The target, a short-chain dehydrogenase from Pseudomonadota (possibly one domain of it): MLCVPFGAQTMAREFSPQGIHVAHVGIDGAIDTEWIEKMFPQRYATKAHDGILNPDDIAEVYWQIHRQPRSAWTHEMDLRPWVEKF

The starting design, a 68-residue minibinder: QRPLAFYVAPGNEDEEESSKALKELAERLKEKKNDLVVIVTSDAALADAVRELLKKKGVKDVAIVPQN

In silico complex, binder last:
């Protein structure tokens, strides 16, 4: 018996044979919200230079994942602003 | 019947929120009522944006579950 990590990848493996696409999208950055504006104003100020993830741009990625053909499904990806160091 | 496509849309993930989100996803998959289930951890604004875009694209029977 190999290590069985619990998480989104395990879920994707279990449901993929049933024709169900489970994708895990990691968000590596702050999303444009009132909470970030209030709690992290210096980081929020970087919004003027694309430092904050736009929820509409993220939603478009989810739409594109939804459209993927079965021969090329995404299992895991990360999203981050182009200016974000990693 | 159309294949169901499910997405897990975590914010900054921790173990407790991930476990809760995965349980919710499993519950939705068992219901078989949706063409698409999207779990959005920790961000109502993202959930709203996803809901509006998918509605505009004509995706039927979508569950959007914010975690907040």
């Amino acid at each position: 018996m190999l290590c069985v990590p619990f998480g989104a990848q395990t879920m994707a493996r279990e449901f993929s044979p049933q024709g169900i696409h489970v994708a895990h999208v990691g968000i590596d950055g702050a999303i444009d919200t009132e909470w970030i504006e209030k709690m992290f104003p210096q980081r929020y100020a970087t919004k003027a230079h694309d430092g904050i993830l736009n929820p509409d741009d993220i939603a478009e990625v989810y739409w594109q994942i939804h459209r993927q053909p079965r021969s090329a499904w995404t299992h895991e990806m990360d999203l981050r602003p182009w200016v974000e160091k990693f | 019947q159309r294949p169901l496509a499910f997405y897990v849309a975590p914010g900054n993930e921790d173990e407790e929120e991930s476990s809760k989100a995965l349980k919710e996803l499993a519950e939705r998959l068992k219901e078989k009522k949706n063409d698409l289930v999207v779990i959005v951890t920790s961000d109502a604004a993202l959930a709203d944006a996803v809901r509006e875009l998918l509605k505009k694209k004509g995706v039927k029977d979508v569950a959007i579950v914010p975690q907040n």

The site was a largely nonpolar surface of helices and strands. The binder's second helix made most of the starting contacts: Leu46 lay against target Ile58, Ala49 against target Pro55, Val50 against target Ala59 and Tyr62, and Leu53 against target Ala59 and Glu60. Binder Leu54, Lys57 and Val59 gathered around target Trp63. From the first helix, Leu22 met target Gly7 and Met11, and Leu29 met target Ile20.

However plausible they seem, the structures and binding effects described here were all computed, and none was measured. Each variant was made from, and compared with, the best design up to that point, called the incumbent.

The model said that Pro10Glu, Leu46Phe and Leu53Asp together greatly weakened the interface with the target. Binder Pro10 had made no lasting contact, whereas both leucines had rested on a target helix. The variant could not be placed reliably, so its own contacts were unknown. An aspartate near target Glu60 may have been repelled, or the phenylalanine may have crowded target Ile58. The starting design remained the incumbent.

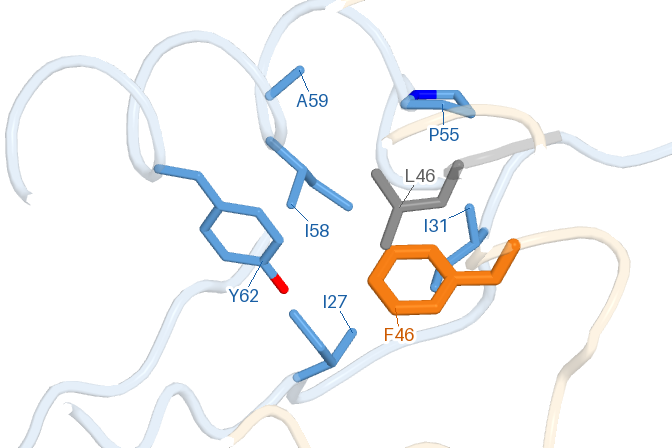
Binder Leu46Phe, with the old side chain in gray, the new one in orange, and target residues including Pro55, Ile58 and Tyr62 in blue. Each close-up shows one of several predicted models, with close polar atoms joined by dashes; some don't hold up in repeat predictions, and the text doesn't count them.

Grafting Ala49Gly onto the incumbent sharply loosened its predicted grip. The alanine had touched target Pro55, and without it no dependable binding arrangement emerged. Glycine removes a methyl group and also makes a helix more flexible, so the substitution could have cost both a contact and the rigidity supporting its neighbours.

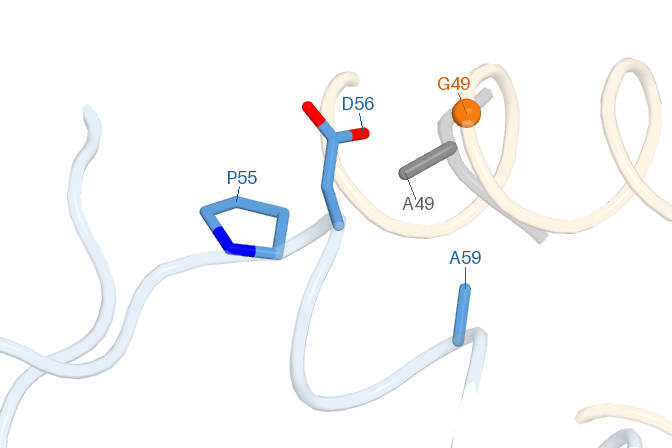
Binder Ala49Gly, laid onto the earlier design's pose, beside target Pro55, Asp56 and Ala59.

Introduced together, Tyr7Ile, Leu22Trp and Ala49Lys compromised the predicted affinity. Binder Tyr7 had only grazed target Ala23, while Leu22 and Ala49 had been seated against the target's helices. The new placement was uncertain. Tryptophan and lysine both demand more room than the residues they replaced, which may have mattered, but no substitution could be blamed individually.

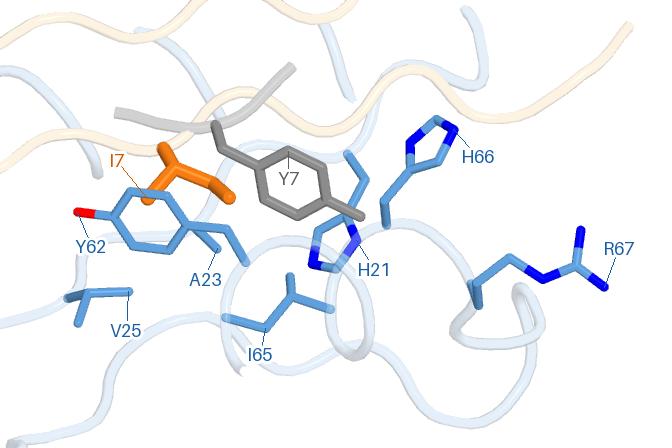
Binder Tyr7Ile with target residues including His21, Ala23, Val25 and Tyr62.

According to the model, Lys57Val severely weakened the interface. The lysine had lain against target Trp63, and the variant had no trustworthy pose. Although lysine ends in a charge, its long hydrocarbon stem can cover an aromatic ring. Valine is shorter and less comfortable in a helix, and either property might have explained the loss.

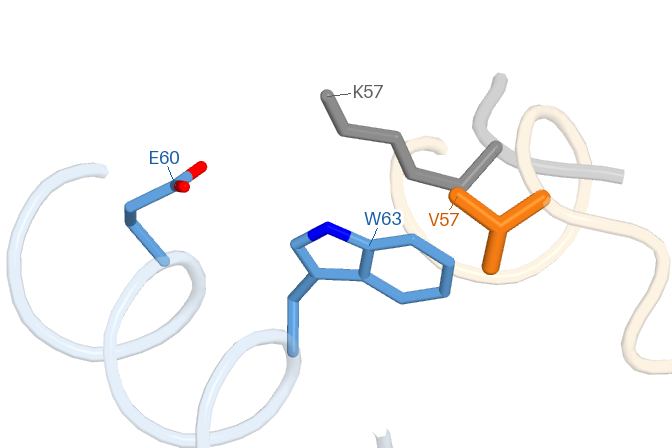
Binder Lys57Val, laid onto the earlier design's pose, near target Glu60 and Trp63.

Adding Ala26Trp, Val38Trp and Lys57Gly to the incumbent loosened its modelled hold. Binder Ala26 had just brushed target Met11, Val38 had made no consistent contact, and Lys57 had covered target Trp63. The variant's position was unresolved. Removing the lysine side chain was again a plausible cause, although two bulky tryptophans could also have disturbed the binder's fold.

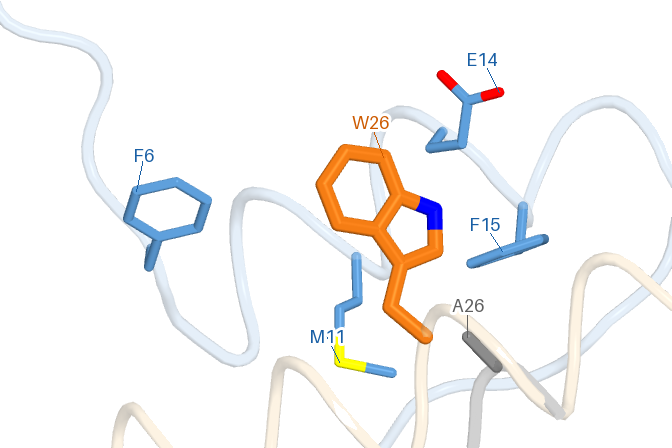
Binder Ala26Trp with target Phe6, Met11, Glu14 and Phe15.

With Phe6Ile and Leu22Lys in the binder, the expected affinity fell. Binder Phe6 had made only glancing contact with target His21 and Ala23, while Leu22 had sat on target Gly7 and Met11. No convincing complex was found. Placing a charge against that nonpolar patch may have been costly, but the lysine was not tested alone.

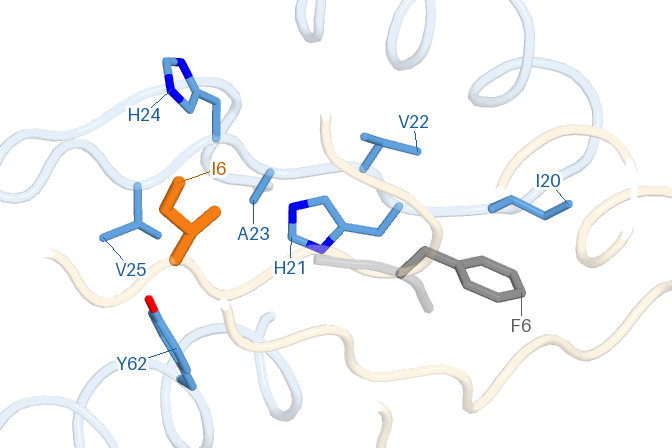
Binder Phe6Ile, laid onto the earlier design's pose, near target His21, Val22 and Ala23.

The model indicated that Leu46Lys weakened the interface by a wide margin. The leucine had met target Ile58, one branched hydrocarbon against another, and its replacement left the binder without a reliable placement. Burying a charged amine means stripping away its water, a cost that an isoleucine neighbour presumably could not repay.

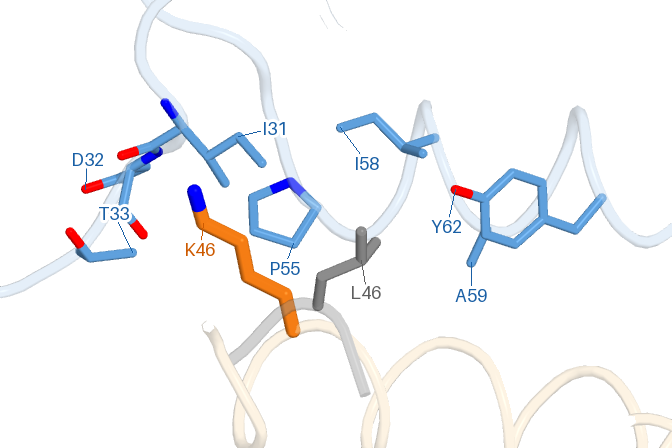
Binder Leu46Lys, laid onto the earlier design's pose, near target Ile31, Pro55 and Ile58.

Grafting Ala49Phe onto the incumbent loosened its predicted grip. The small alanine had fitted against target Pro55, and the pose became uncertain with a ring in its place. Together with the glycine result, this suggested a position that needed a side chain but had limited room. The starting design was still the incumbent.

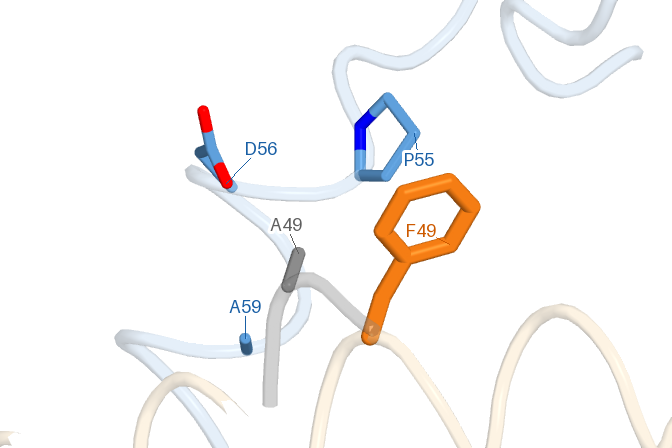
Binder Ala49Phe beside target Pro55, Asp56 and Ala59.

Introduced alone, Pro10Glu improved the predicted affinity. The proline, in the loop after the binder's first strand, had made no steady contact. The glutamate lightly touched target His24 and Val25, and binder Ala45 gained a contact with target Pro55. Since the glutamate's own contacts were so faint, release of proline's backbone constraint may have been the benefit. This variant became the incumbent, and it suggested that the first variant had suffered from its leucine substitutions.

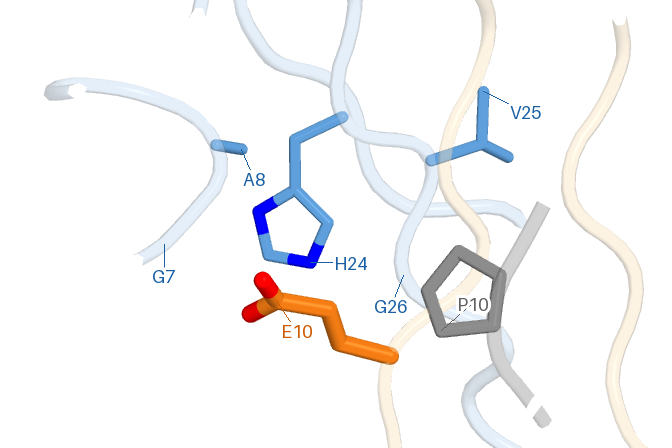
Binder Pro10Glu with target residues including His24, Val25 and Gly26.

The model said that Arg2Tyr and Leu36Tyr left the interface about as strong as before. Either residue at binder position 2 merely skimmed target Arg70, and neither at position 36 engaged the target steadily. A backbone hydrogen bond between binder Val8 and target Ala23 disappeared without evident cost. The tyrosines were not kept.

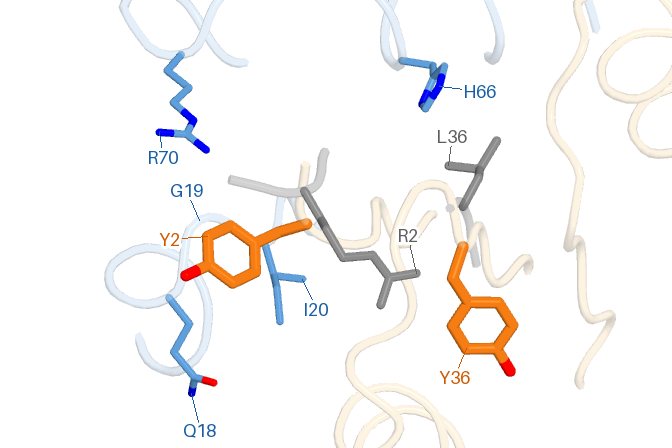
Binder Arg2Tyr and Leu36Tyr with target residues including Ile20, His66 and Arg70.

Placing Phe6Pro in the incumbent loosened its computed grip. In this incumbent, binder Phe6 had rested on target Met11 and Val22, and its backbone had hydrogen-bonded to target His21 and Ala23. Proline kept none of these contacts, and the binder adopted a different pose. Proline lacks the amide hydrogen that strands use to pair, so it probably disrupted the pairing as well as removing the ring.

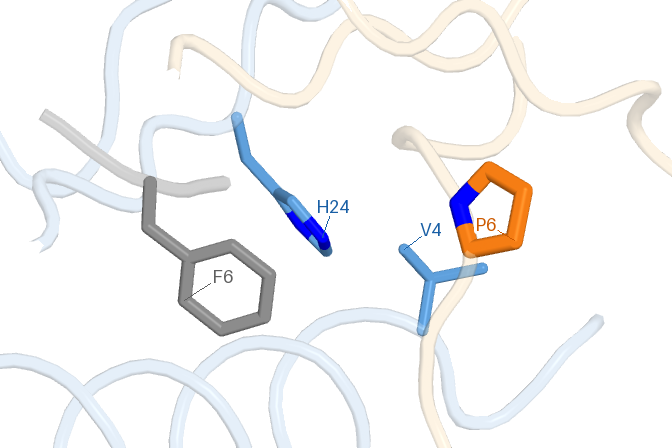
Binder Phe6Pro, with the old binder laid onto the new pose, near target Val4 and His24.

Introduced together, Leu4His, Glu13Leu and Ala26Arg raised the expected affinity. Binder Ala26 had contacted target Met11 and Phe15. The arginine stayed against that phenylalanine and formed a salt bridge with target Glu14, a good match for a residue with a nonpolar stem and a positive tip. Binder position 4 exchanged contact with target Ile20 and a backbone bond to target His21 for contact with target His66. Position 13 remained unengaged, and binder Val8 lost its backbone bond to target Ala23. The salt bridge was an attractive explanation, though never isolated, and all three substitutions were carried forward.

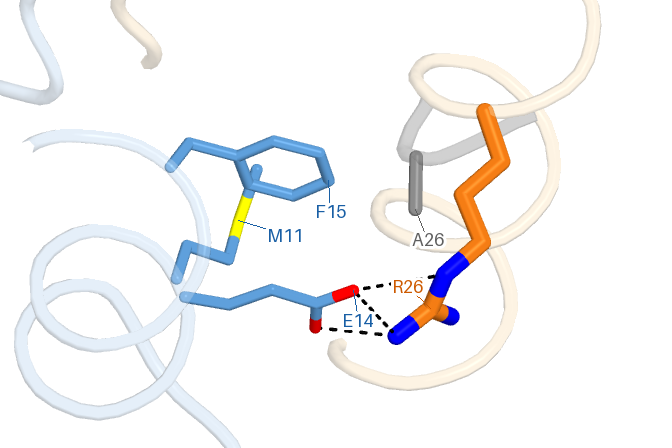
Binder Ala26Arg with target Met11, Glu14 and Phe15.

In the model, Tyr7Ile with Ser18Tyr weakened the interface. Binder Tyr7 by now lay against target Ala8, Met11 and Val22. Isoleucine kept the latter two and the backbone bond to target Ala23. Binder Tyr18 settled on target Gly7 and Met11, where serine had hardly reached the glycine, but binder Leu25 lost target Met11 and binder Val37 lost target His66. The new ring may have gained its contacts at the expense of existing ones.

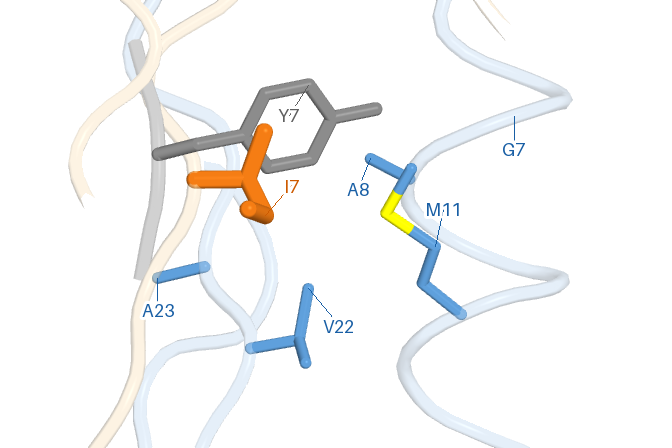
Binder Tyr7Ile with target residues including Ala8, Met11, Val22 and Ala23.

Grafting Tyr7Pro and Val8Pro onto the incumbent drastically loosened its predicted hold. Binder position 7 lost its side-chain contacts and its backbone bond to target Ala23, while position 8 left target Val25 and Tyr62. The pose shifted, and binder Val37 and Ala45 also lost contacts. As at position 6, proline appeared incompatible with pairing along the target's strand.

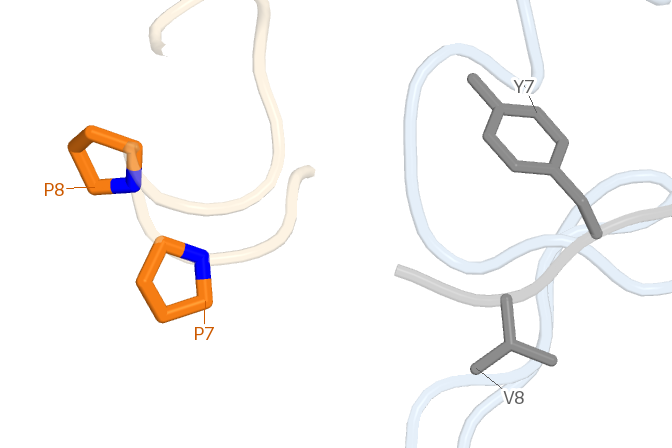
Binder Tyr7Pro and Val8Pro, with the old binder laid onto the new pose and no target residue close enough to draw.

Together, Ala5Asn, Ser19Ile and Lys57Met gave a much lower computed affinity. Binder Asn5 retained the backbone bond to target His21, Met57 still lay on target Trp63, and Ile19 grazed target Met1 where serine had had no steady partner. Elsewhere, binder Leu22 gained target Gly7, but binder Tyr7 lost target Ala8 and Val22, and binder Ala45 lost target Pro55. Contacts at the substituted positions did not explain so large a drop.

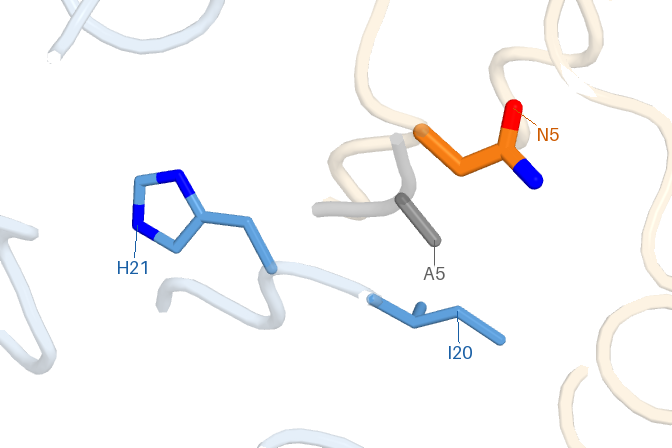
Binder Ala5Asn beside target Ile20 and His21.

The model said that Arg2Lys, Ala5Leu and Val50Gly weakened the interface. Binder Arg2, despite the nearby positive charge of target Arg70, had touched target Gln18 and Gly19 and hydrogen-bonded to the glutamine's backbone. Lysine made no lasting contact. Binder position 5 lost its backbone bond to target His21, and Gly50 only brushed target Ala59, where valine had covered both it and target Tyr62. New contacts from binder Val8, Val40 and Val59 evidently did not compensate.

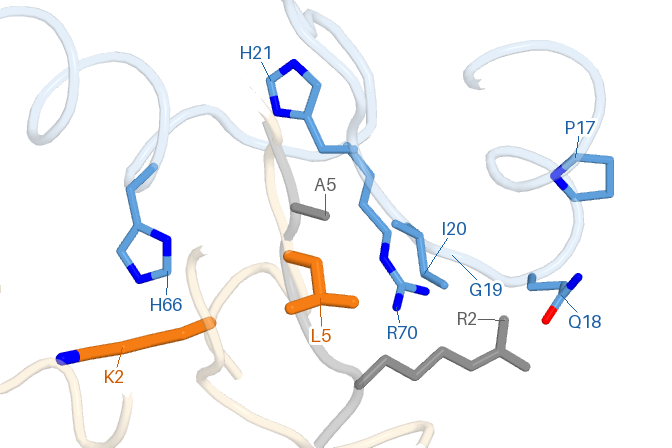
Binder Ala5Leu and Arg2Lys with target residues including Gln18, Gly19, His21 and Arg70.

Adding Leu36Phe to the incumbent improved its predicted grip. The leucine, on the binder's second strand, had not engaged the target steadily, whereas the larger phenylalanine reached target Ile20. Binder Leu13 gained a backbone bond to target Phe6 and binder Leu22 gained target Phe15, while binder Leu25 lost target Met11. Tyrosine here had made no steady contact in an earlier design, so either the missing hydroxyl or the changed surroundings may have mattered. This variant became the incumbent.

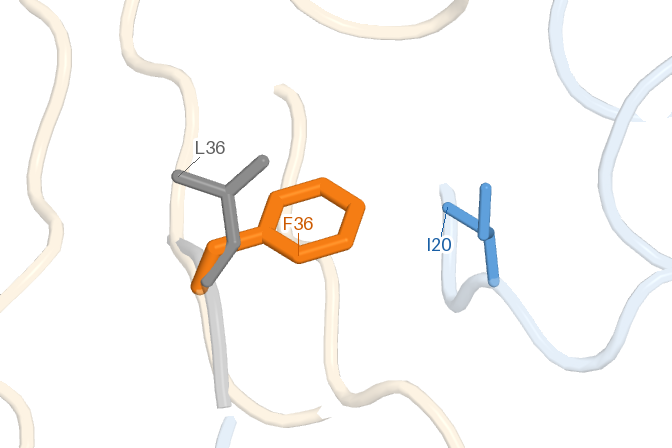
Binder Leu36Phe beside target Ile20.

Introduced into the binder, Leu25Ile roughly conserved the predicted affinity. The leucine, on the first helix, had touched target Phe15 and Ile20, and the isoleucine kept only the former. The backbone bond between binder Leu13 and target Phe6 also disappeared. The position seemed to tolerate a differently branched hydrocarbon, but the incumbent kept its leucine.

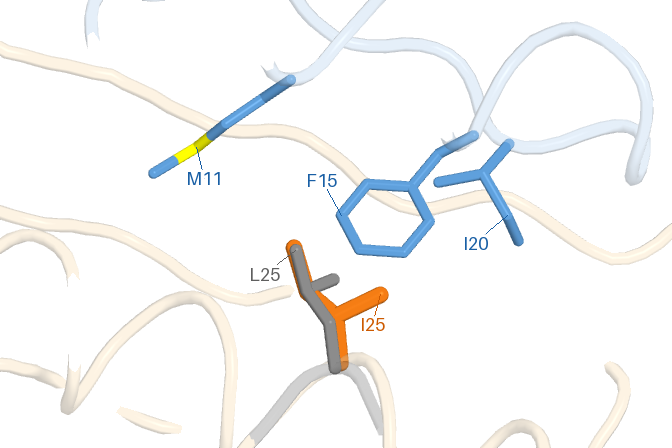
Binder Leu25Ile with target Met11, Phe15 and Ile20.

According to the model, Tyr7Val and Ala49Val strengthened the interface. In this incumbent, binder Tyr7 had only skimmed target Ala23. Valine, which favors strands, lay against target Val22 and made backbone bonds to target His21 and Ala23. Binder Val49 kept target Pro55 and added target Asp56, consistent with room for modest growth. Binder His4 gained a hydrogen bond to the backbone of target His66, and binder Phe6 gained target His21 and His66, while binder Leu13, Asp35 and Ile39 lost interactions. Neither valine was tested alone, and both were kept.

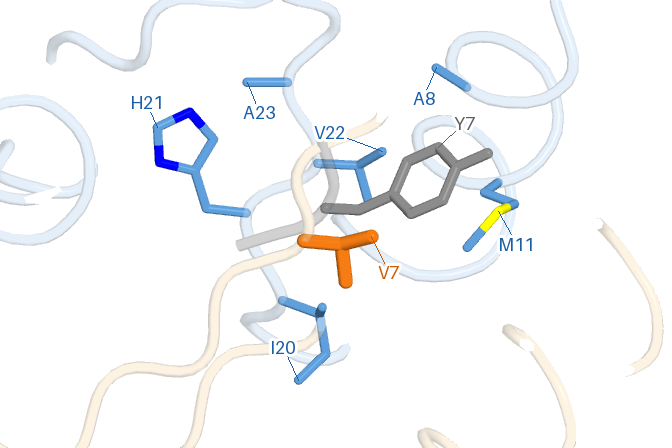
Binder Tyr7Val with target residues including His21, Val22 and Ala23.

That variant was the best overall, with a confidently modelled interface and far better predicted binding than the start. It carried Leu4His, Tyr7Val, Pro10Glu, Glu13Leu, Ala26Arg, Leu36Phe and Ala49Val.

The final sequence: QRPHAFVVAEGNLDEEESSKALKELRERLKEKKNDFVVIVTSDAALADVVRELLKKKGVKDVAIVPQN

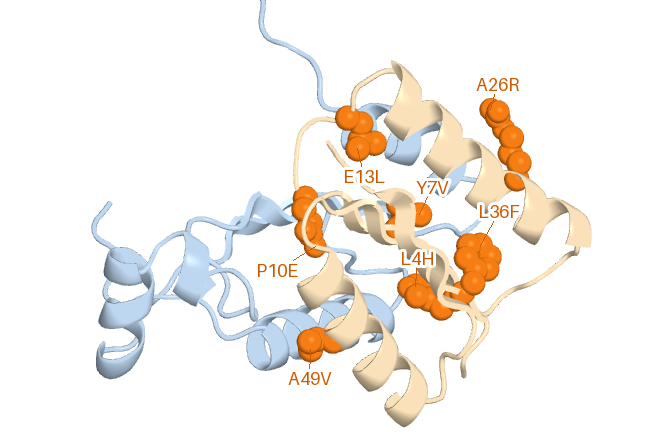
The whole final complex, with the target in pale blue, the binder in pale orange, and side chains that differ from the start as orange spheres.

Against this target, the predictions favored a paired strand supported by two helices. Binder positions 5, 7 and 9 made backbone bonds along target His21, Ala23 and Val25, and carried small nonpolar side chains in the best design. Between them, an aromatic ring at 6 and a valine at 8 both met target Tyr62. At the ends, binder His4 hydrogen-bonded to the backbone of target His66, and binder Glu10 to target Tyr62.

On the binder's first helix, the favored arrangement put aliphatic side chains at 22, 25 and 29 over target Met11, Phe15 and Ile20, with arginine at 26 opposite target Glu14. Phenylalanine was preferred to leucine at binder position 36, although it was not among the final contacts. On the second helix, the predictions favored leucines at 46, 53 and 54, compact nonpolar residues at 49 and 50, and lysine at 57, together covering the target helix from Pro55 to Trp63. They disfavored proline in or just after the pairing strand, a charge at 46, glycine or a bulky ring at 49, and a short side chain at 57. Less certainly, because these came with other substitutions, they also disfavored charges at 22 and 53 and glycine at 50.